Mutating a nanobody against a CAT RNA binding domain

The target is a CAT RNA binding domain-containing protein from Erysipelotrichaceae, possibly a single domain of it: MDYFYLKTINNNAICATNEYHHEVIILGKAIGIKCNRSFHSLVDKKLIERVFIADNENRKYIETIIGQIPLYIIQSC

The starting design is a nanobody: QVQLQESGGGLVQAGGSLRLSCAVSGITISTALTYWYRQAPGKQRELVAIIFRDGDANYADSAKGRFTISRDNTKNTVYLQMDNLKPEDTAVYYCNAVRRGTPYWGQGTQVTVSS

Folding the sequences together gives this model.
């Protein structure tokens, strides 16, 4: 599955889209710094640790478990 | 049901400006991610800009510094302000709203930039 960059959420999280145009939240150590941040650029799979479909259940899980990203920032994606 | 209606296209000389509108009914546009795409004759459709639910935006390199995407939540409308237009910007421009994984498309509006 290929992913395409949309924006940086923080140092360890980005907003992206998959090949089917579904929005995803991608977690990875330093992914927000190390990835190519050109709009719609291909995300380097080596940087990816976790991928979540950007739905309400997953946004709440990321807020609760990760705890470093406020829900209102996650909801932008 | 859900309708997206683009307007504001037309013929403009190089260096000119146009403002495209995407009027949306059937969904609240602030709950969607909204994109502008364009497609020139004989070319693949390309992504131009996105506006996120919080109003943040991002742009393709070809659009940065010249185009601005914005949203008016009270009019349920997304805009693309296009400045310093070039002949290479000639295309049909489409808005696309995605809500809960479902894409909605407008019919497109023609932009023609003469040299």
């Amino acid at each position: 599955m290929d992913y395409f960059y949309l924006k940086t959420i923080n140092n360890n999280a980005i907003c992206a889209t998959n090949e089917y145009h579904h929005e995803v939240i991608i977690l990875g150590k330093a992914i927000g710094i190390k990835c190519n941040r050109s709009f719609h650029s291909l995300v380097d799979k080596k940087l990816i640790e976790r991928v979540f479909i950007a739905d309400n259940e997953n946004r709440k899980y990321i807020e609760t478990i990760i705890g470093q990203i406020p829900l209102y920032i996650i909801q932008s994606c | 049901q859900v309708q997206l209606q683009e307007s504001g296209g037309g013929l403009v000389q190089a260096g000119g400006s146009l403002r495209l509108s995407c009027a949306v009914s059937g969904i609240t546009i602030s709950t969607a991610l909204t994109y502008w795409y364009r497609q020139a004759p004989g070319k693949q459709r390309e992504l131009v800009a996105i506006i996120f639910r919080d109003g943040d935006a991002n742009y393709a390199d070809s659009a940065k510094g010249r185009f601005t995407i914005s949203r008016d939540n009270t009019k349920n409308t997304v805009y693309l302000q296009m400045d310093n237009l070039k002949p290479e910007d000639t295309a049909v421009y489409y808005c696309n709203a995605v809500r809960r994984g479902t894409p909605y498309w407008g019919q497109g509006t023609q932009v023609t930039v003469s040299s």

Residues are numbered sequentially along each chain, without an antibody numbering scheme. The site on the target spans strand residues L6, K7, T17, H21 to E23 and I53, loop residues Y20, F39, H40, A54, D55 and C77, and helical residues N56, R59, Q75 and S76. At the start, the binder's L47, I50, F52 and N58 cover target L6 and F39, its D54 and D56 form salt bridges with target K7, and its L33, Y35 and V98 meet target E23.

All structures and effects described here are model predictions, and none has been checked by experiment. Every mutation is in the binder, and each mutant is compared with the template, the best design up to that point.

R100N, in CDR3, is predicted to bind more tightly than the starting design. The arginine has no stable partner, whereas the asparagine rests against target D55 and hydrogen bonds to the backbone of target N56, so a short polar side chain seems to fit here. Elsewhere, binder Y37 gains a hydrogen bond to target H21 and binder R53 a salt bridge to target E23, while binder Y35 and N58 lose their hydrogen bonds. This mutant becomes the template.

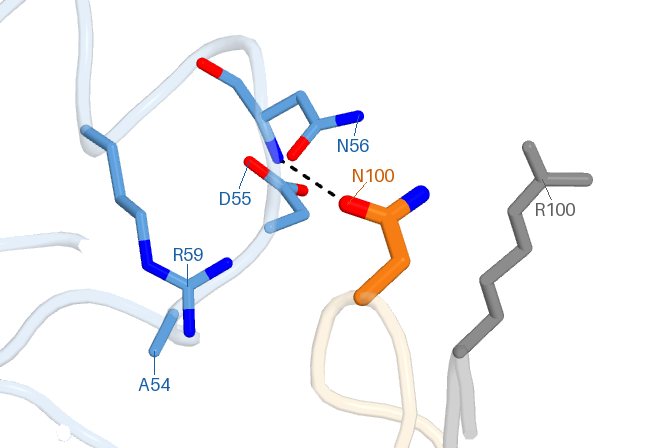
R100N beside target A54, D55, N56 and R59, with the old side chain gray, the new one orange and the target's residues blue. These views use one predicted model apiece and draw its polar contacts as dashes; a bond that most other predictions lack is treated as absent in the text.

D54K/Y59R/N96Y scores far below the template, and no reliable complex is predicted. Binder Y59 and N96 only graze target F39 and H21, but binder D54 pairs with target K7. Placing one lysine opposite another is a plausible cause, although the three mutations cannot be separated.

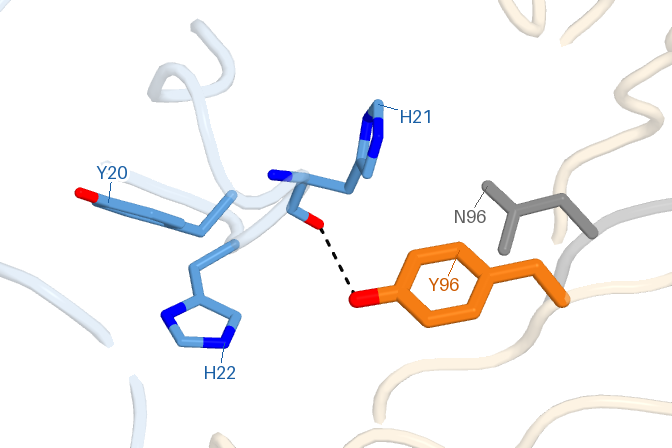
N96Y near target Y20, H21 and H22.

With R53S, in CDR2, predicted affinity decreases sharply, and the binder has no dependable placement. The arginine forms a salt bridge with target E23 and contacts target C77, despite the positive target R59 nearby. Serine is probably too short to replace these interactions.

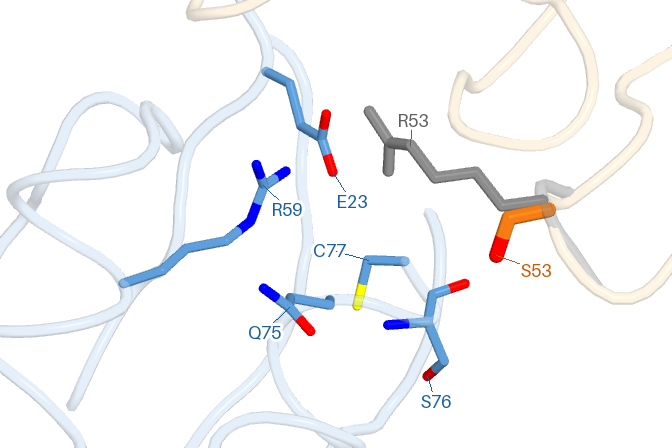
R53S laid onto the template's pose, with target E23, R59, Q75, S76 and C77.

I50L, also in CDR2, is predicted to bind much more weakly and yields no trustworthy pose. The isoleucine lies against target F39. Leucine is equally large and similarly hydrophobic, so the position of the branch may matter, but this contact alone does not explain so large a loss.

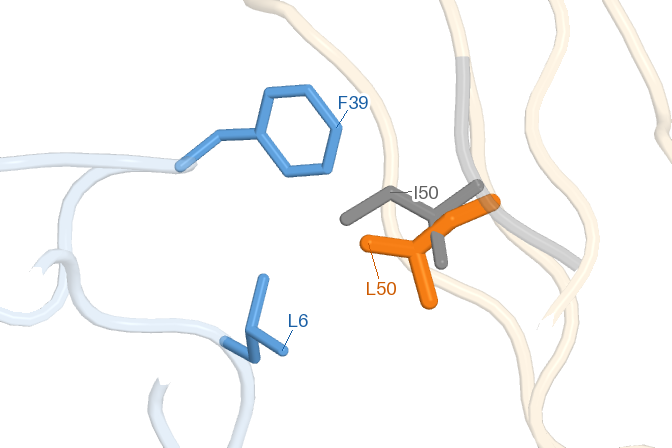
I50L with target L6 and F39.

N58T increases predicted affinity and is carried forward. Both CDR2 side chains touch target F39, so no new contact accounts for the gain. The methyl group of threonine may suit the aromatic ring better than an amide does.

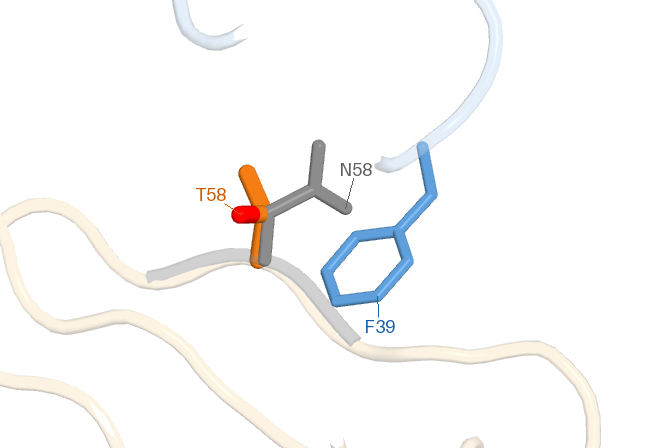
N58T next to target F39.

F52L scores below the template. The CDR2 phenylalanine spans target L6 and K7, while leucine retains only K7. The binder shifts, and its Y35 and Y37 lose their hold on target L6 and H21, although a few contacts form elsewhere. The broad ring appears to help fix the binder's orientation.

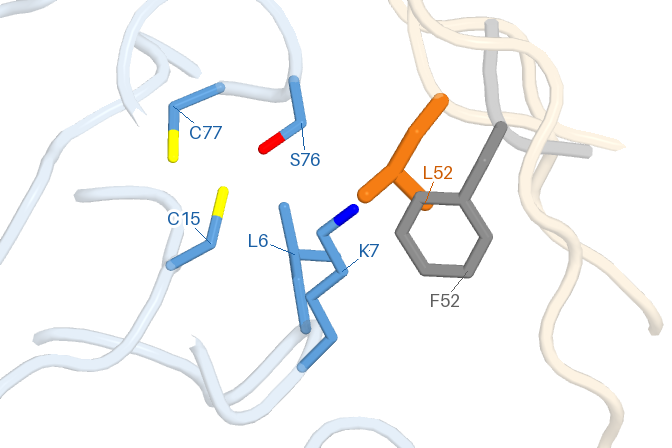
F52L among target L6, K7, C15, S76 and C77.

For Y35S/F52R/Y59F, predicted affinity decreases steeply, with no credible binding mode. Binder Y35, in CDR1, covers target L6 and T17, and binder F52 covers target L6 and K7, while binder Y59 is peripheral. Removing both rings from L6 and bringing a positive charge near K7 could each contribute.

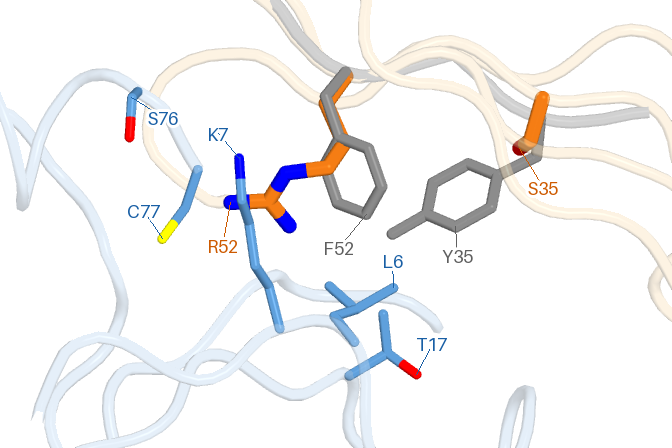
F52R and Y35S laid onto the template's pose, with target L6, K7, T17, S76 and C77.

R99Y is predicted to bind more tightly and becomes the template. Neither residue at this CDR3 position makes a lasting contact with the target, though binder R53 gains a backbone hydrogen bond with target C77. The benefit is presumably indirect, perhaps through loop shape or reduced positive charge.

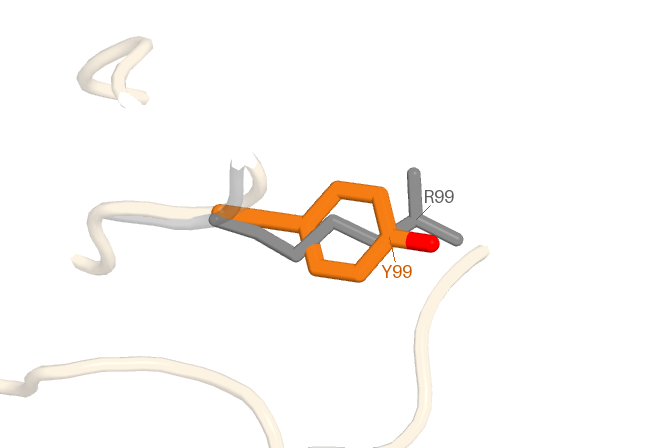
R99Y, with no target residue close enough to be drawn.

L33R, in CDR1, scores far below the template and leaves the pose uncertain. The leucine sits against target E23, so an arginine might seem a natural partner. However, binder R53 already pairs with that glutamate, and a second long, positive side chain may crowd it.

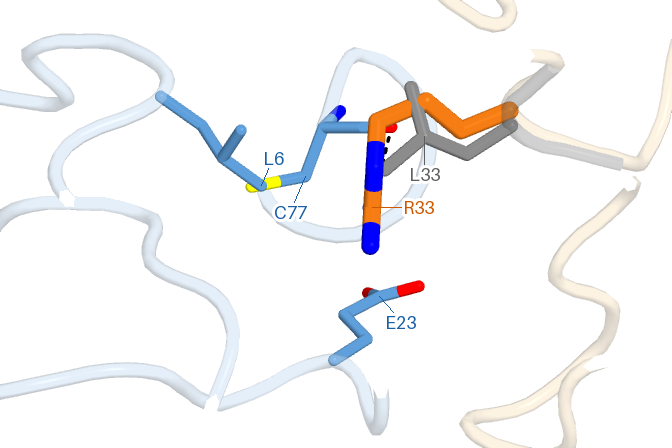
L33R near target L6, E23 and C77.

I29V/F52L/A57P is predicted to bind far more weakly. Binder positions 29 and 57 have no regular target contact before or after. As the binder moves, residue 52 keeps target L6 but trades K7 and C77 for E23 and R59, and binder Y37 leaves target H21. This resembles F52L alone, though the other mutations may add to the loss.

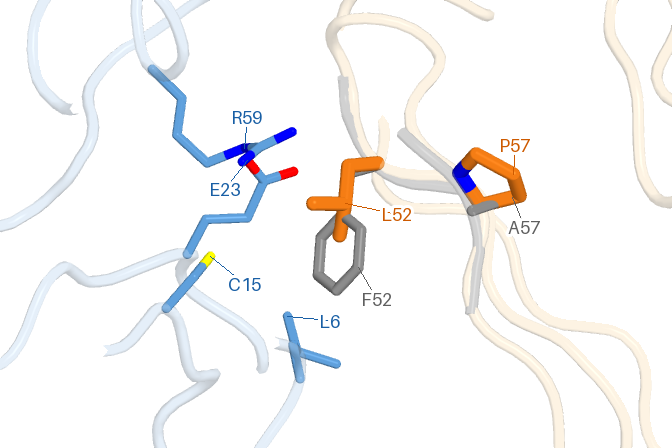
F52L and A57P with target L6, C15, E23 and R59, the template laid onto the new pose.

With T34F/Y35F/V98N, predicted affinity increases, and all three mutations enter the template. Binder residue 34 stays out of contact, while F35 lies on target L6 and T17, showing that the hydroxyl is dispensable in this combination. Binder V98 only leans on target E23, whereas N98 also hydrogen bonds to the backbone of target H21 and E23, as binder G101 gives up its bond to E23. An amide is well suited to exposed strand backbone, but its share of the gain is not isolated.

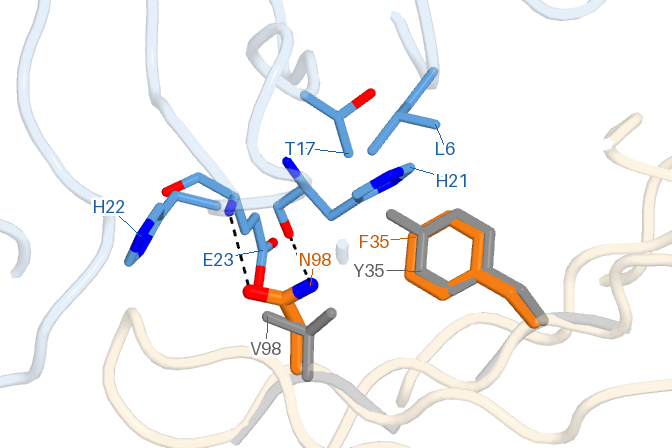
V98N and Y35F against target L6, T17, H21, H22 and E23.

G101K, in CDR3, scores far below the template. The glycine's backbone hydrogen bonds to target H22 and A54. Lysine instead touches target I53 and forms a salt bridge with target D55, while binder N100 loses its packing against target N56. The close backbone approach that glycine allows seems worth more than the new charge pair.

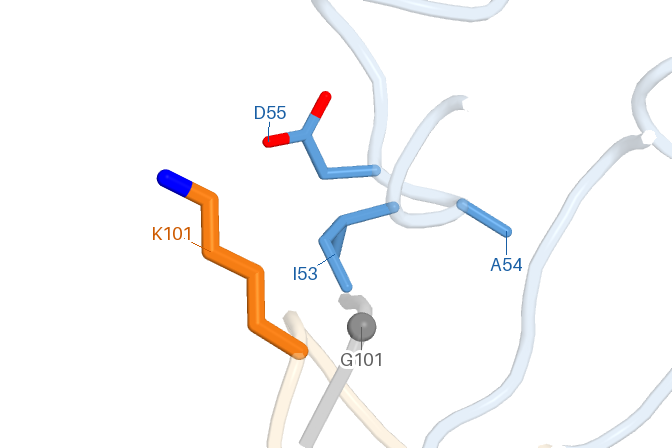
G101K with target I53, A54 and D55.

F52I/D54S/Y59M is predicted to bind much more weakly. Binder residue 52 moves from target L6, K7 and C77 to E23, residue 54 loses its salt bridge to target K7, and residue 59 still just brushes target F39. In the shifted pose, binder F35 also leaves target L6 and T17. Two neighboring anchors go at once, so neither can be singled out.

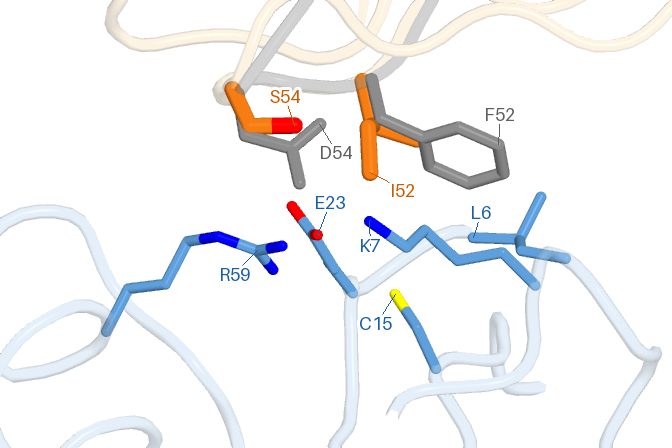
F52I and D54S with target L6, K7, C15, E23 and R59, the template laid onto the new pose.

F52I alone also brings a large decrease in predicted affinity. Isoleucine reaches target L6 and K7 but not C77, and the binder again shifts, pulling its F35 from target L6 and its N98 from target E23. As with leucine, hydrophobicity seems insufficient without the size and flat shape of the ring.

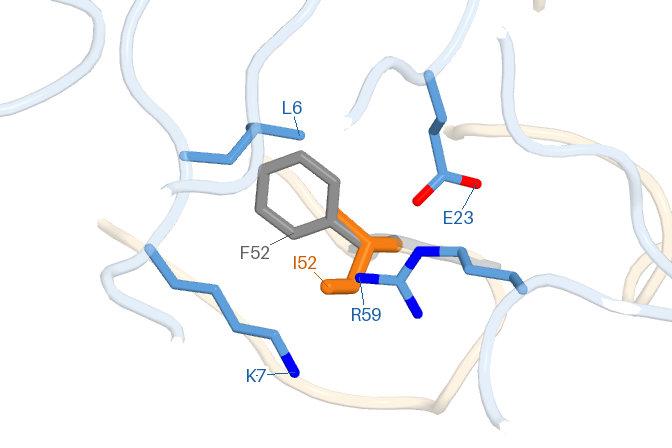
F52I with target L6, K7, E23 and R59, the template laid onto the new pose.

R53Q is predicted to bind more weakly. Glutamine gives up the salt bridge to target E23 and the contact with C77, and hydrogen bonds to the backbone of target Q75 and S76 instead. These bonds may compensate in part, which would explain a smaller loss than with serine.

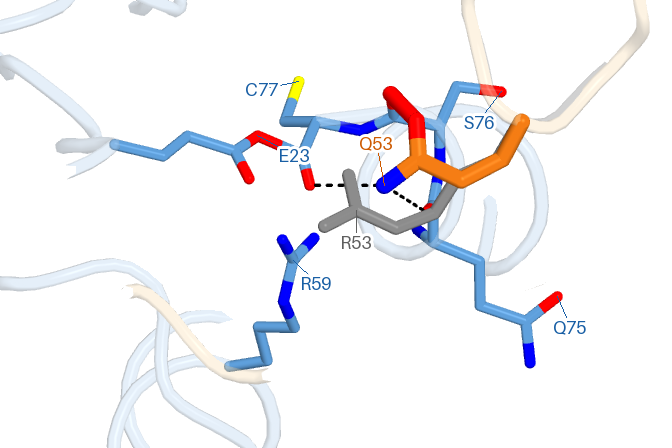
R53Q among target E23, R59, Q75, S76 and C77.

D56T, in CDR2, scores level with the template and is not kept. The aspartate's salt bridge to target K7 gives way to a marginal contact, probably at little cost because binder D54 still pairs with that lysine.

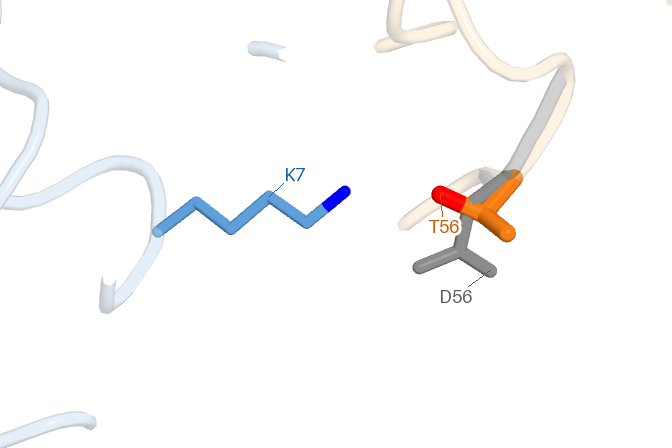
D56T beside target K7.

With R53M, predicted affinity decreases markedly. Methionine loses target E23 and C77 and only skims target R59, and binder N100 no longer packs against target N56. Length without charge or strong hydrogen bonding appears inadequate here.

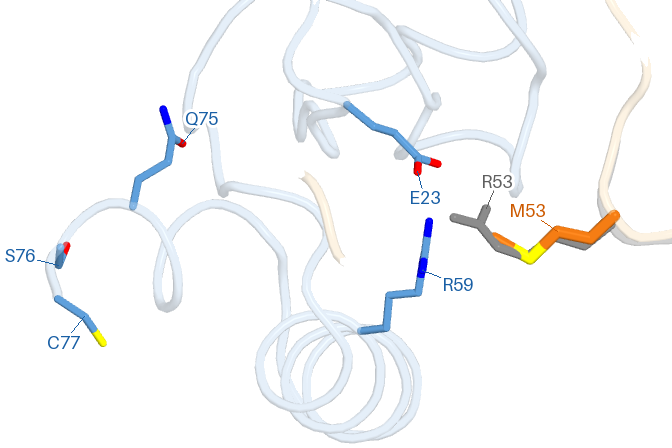
R53M among target E23, R59, Q75, S76 and C77.

The best design overall carries T34F/Y35F/N58T/V98N/R99Y/R100N. It scores far above the starting design, and its interface is predicted with confidence: QVQLQESGGGLVQAGGSLRLSCAVSGITISTALFFWYRQAPGKQRELVAIIFRDGDATYADSAKGRFTISRDNTKNTVYLQMDNLKPEDTAVYYCNANYNGTPYWGQGTQVTVSS

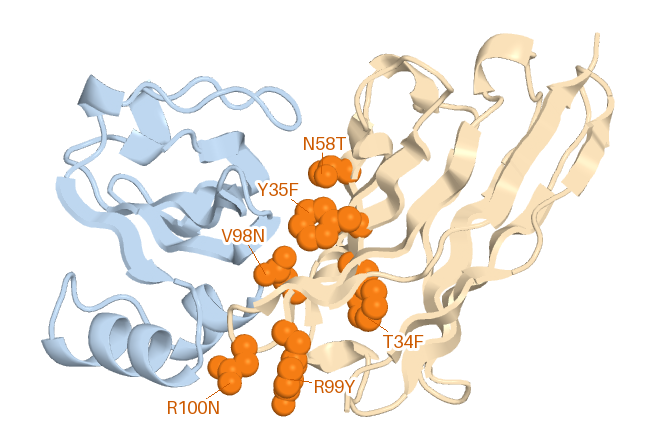
The final complex, with the target pale blue, the binder pale orange and the side chains that differ from the start as orange spheres.

Against this target, the predictions favor aromatic rings at binder positions 35 and 52 over target L6, with phenylalanine preferred at 52. They favor isoleucine at 50 and threonine at 58 against target F39, and leucine at 33 with arginine at 53 beside target E23. An acid facing target K7 appears useful: D54 is never changed alone, but D56 is replaceable in its presence. In CDR3, the favored pattern is asparagine at 98 and 100 and glycine at 101, hydrogen bonding to the target's backbone, with tyrosine at 99 helping indirectly. Framework Y37 on target H21 accompanies this pose, though it is not itself mutated.

The predictions disfavor aliphatic replacements for binder F52, neutral replacements for R53, and even the conservative I50L. They also argue against adding positive side chains at binder positions 33 and 101, however inviting the neighboring acids on the target look.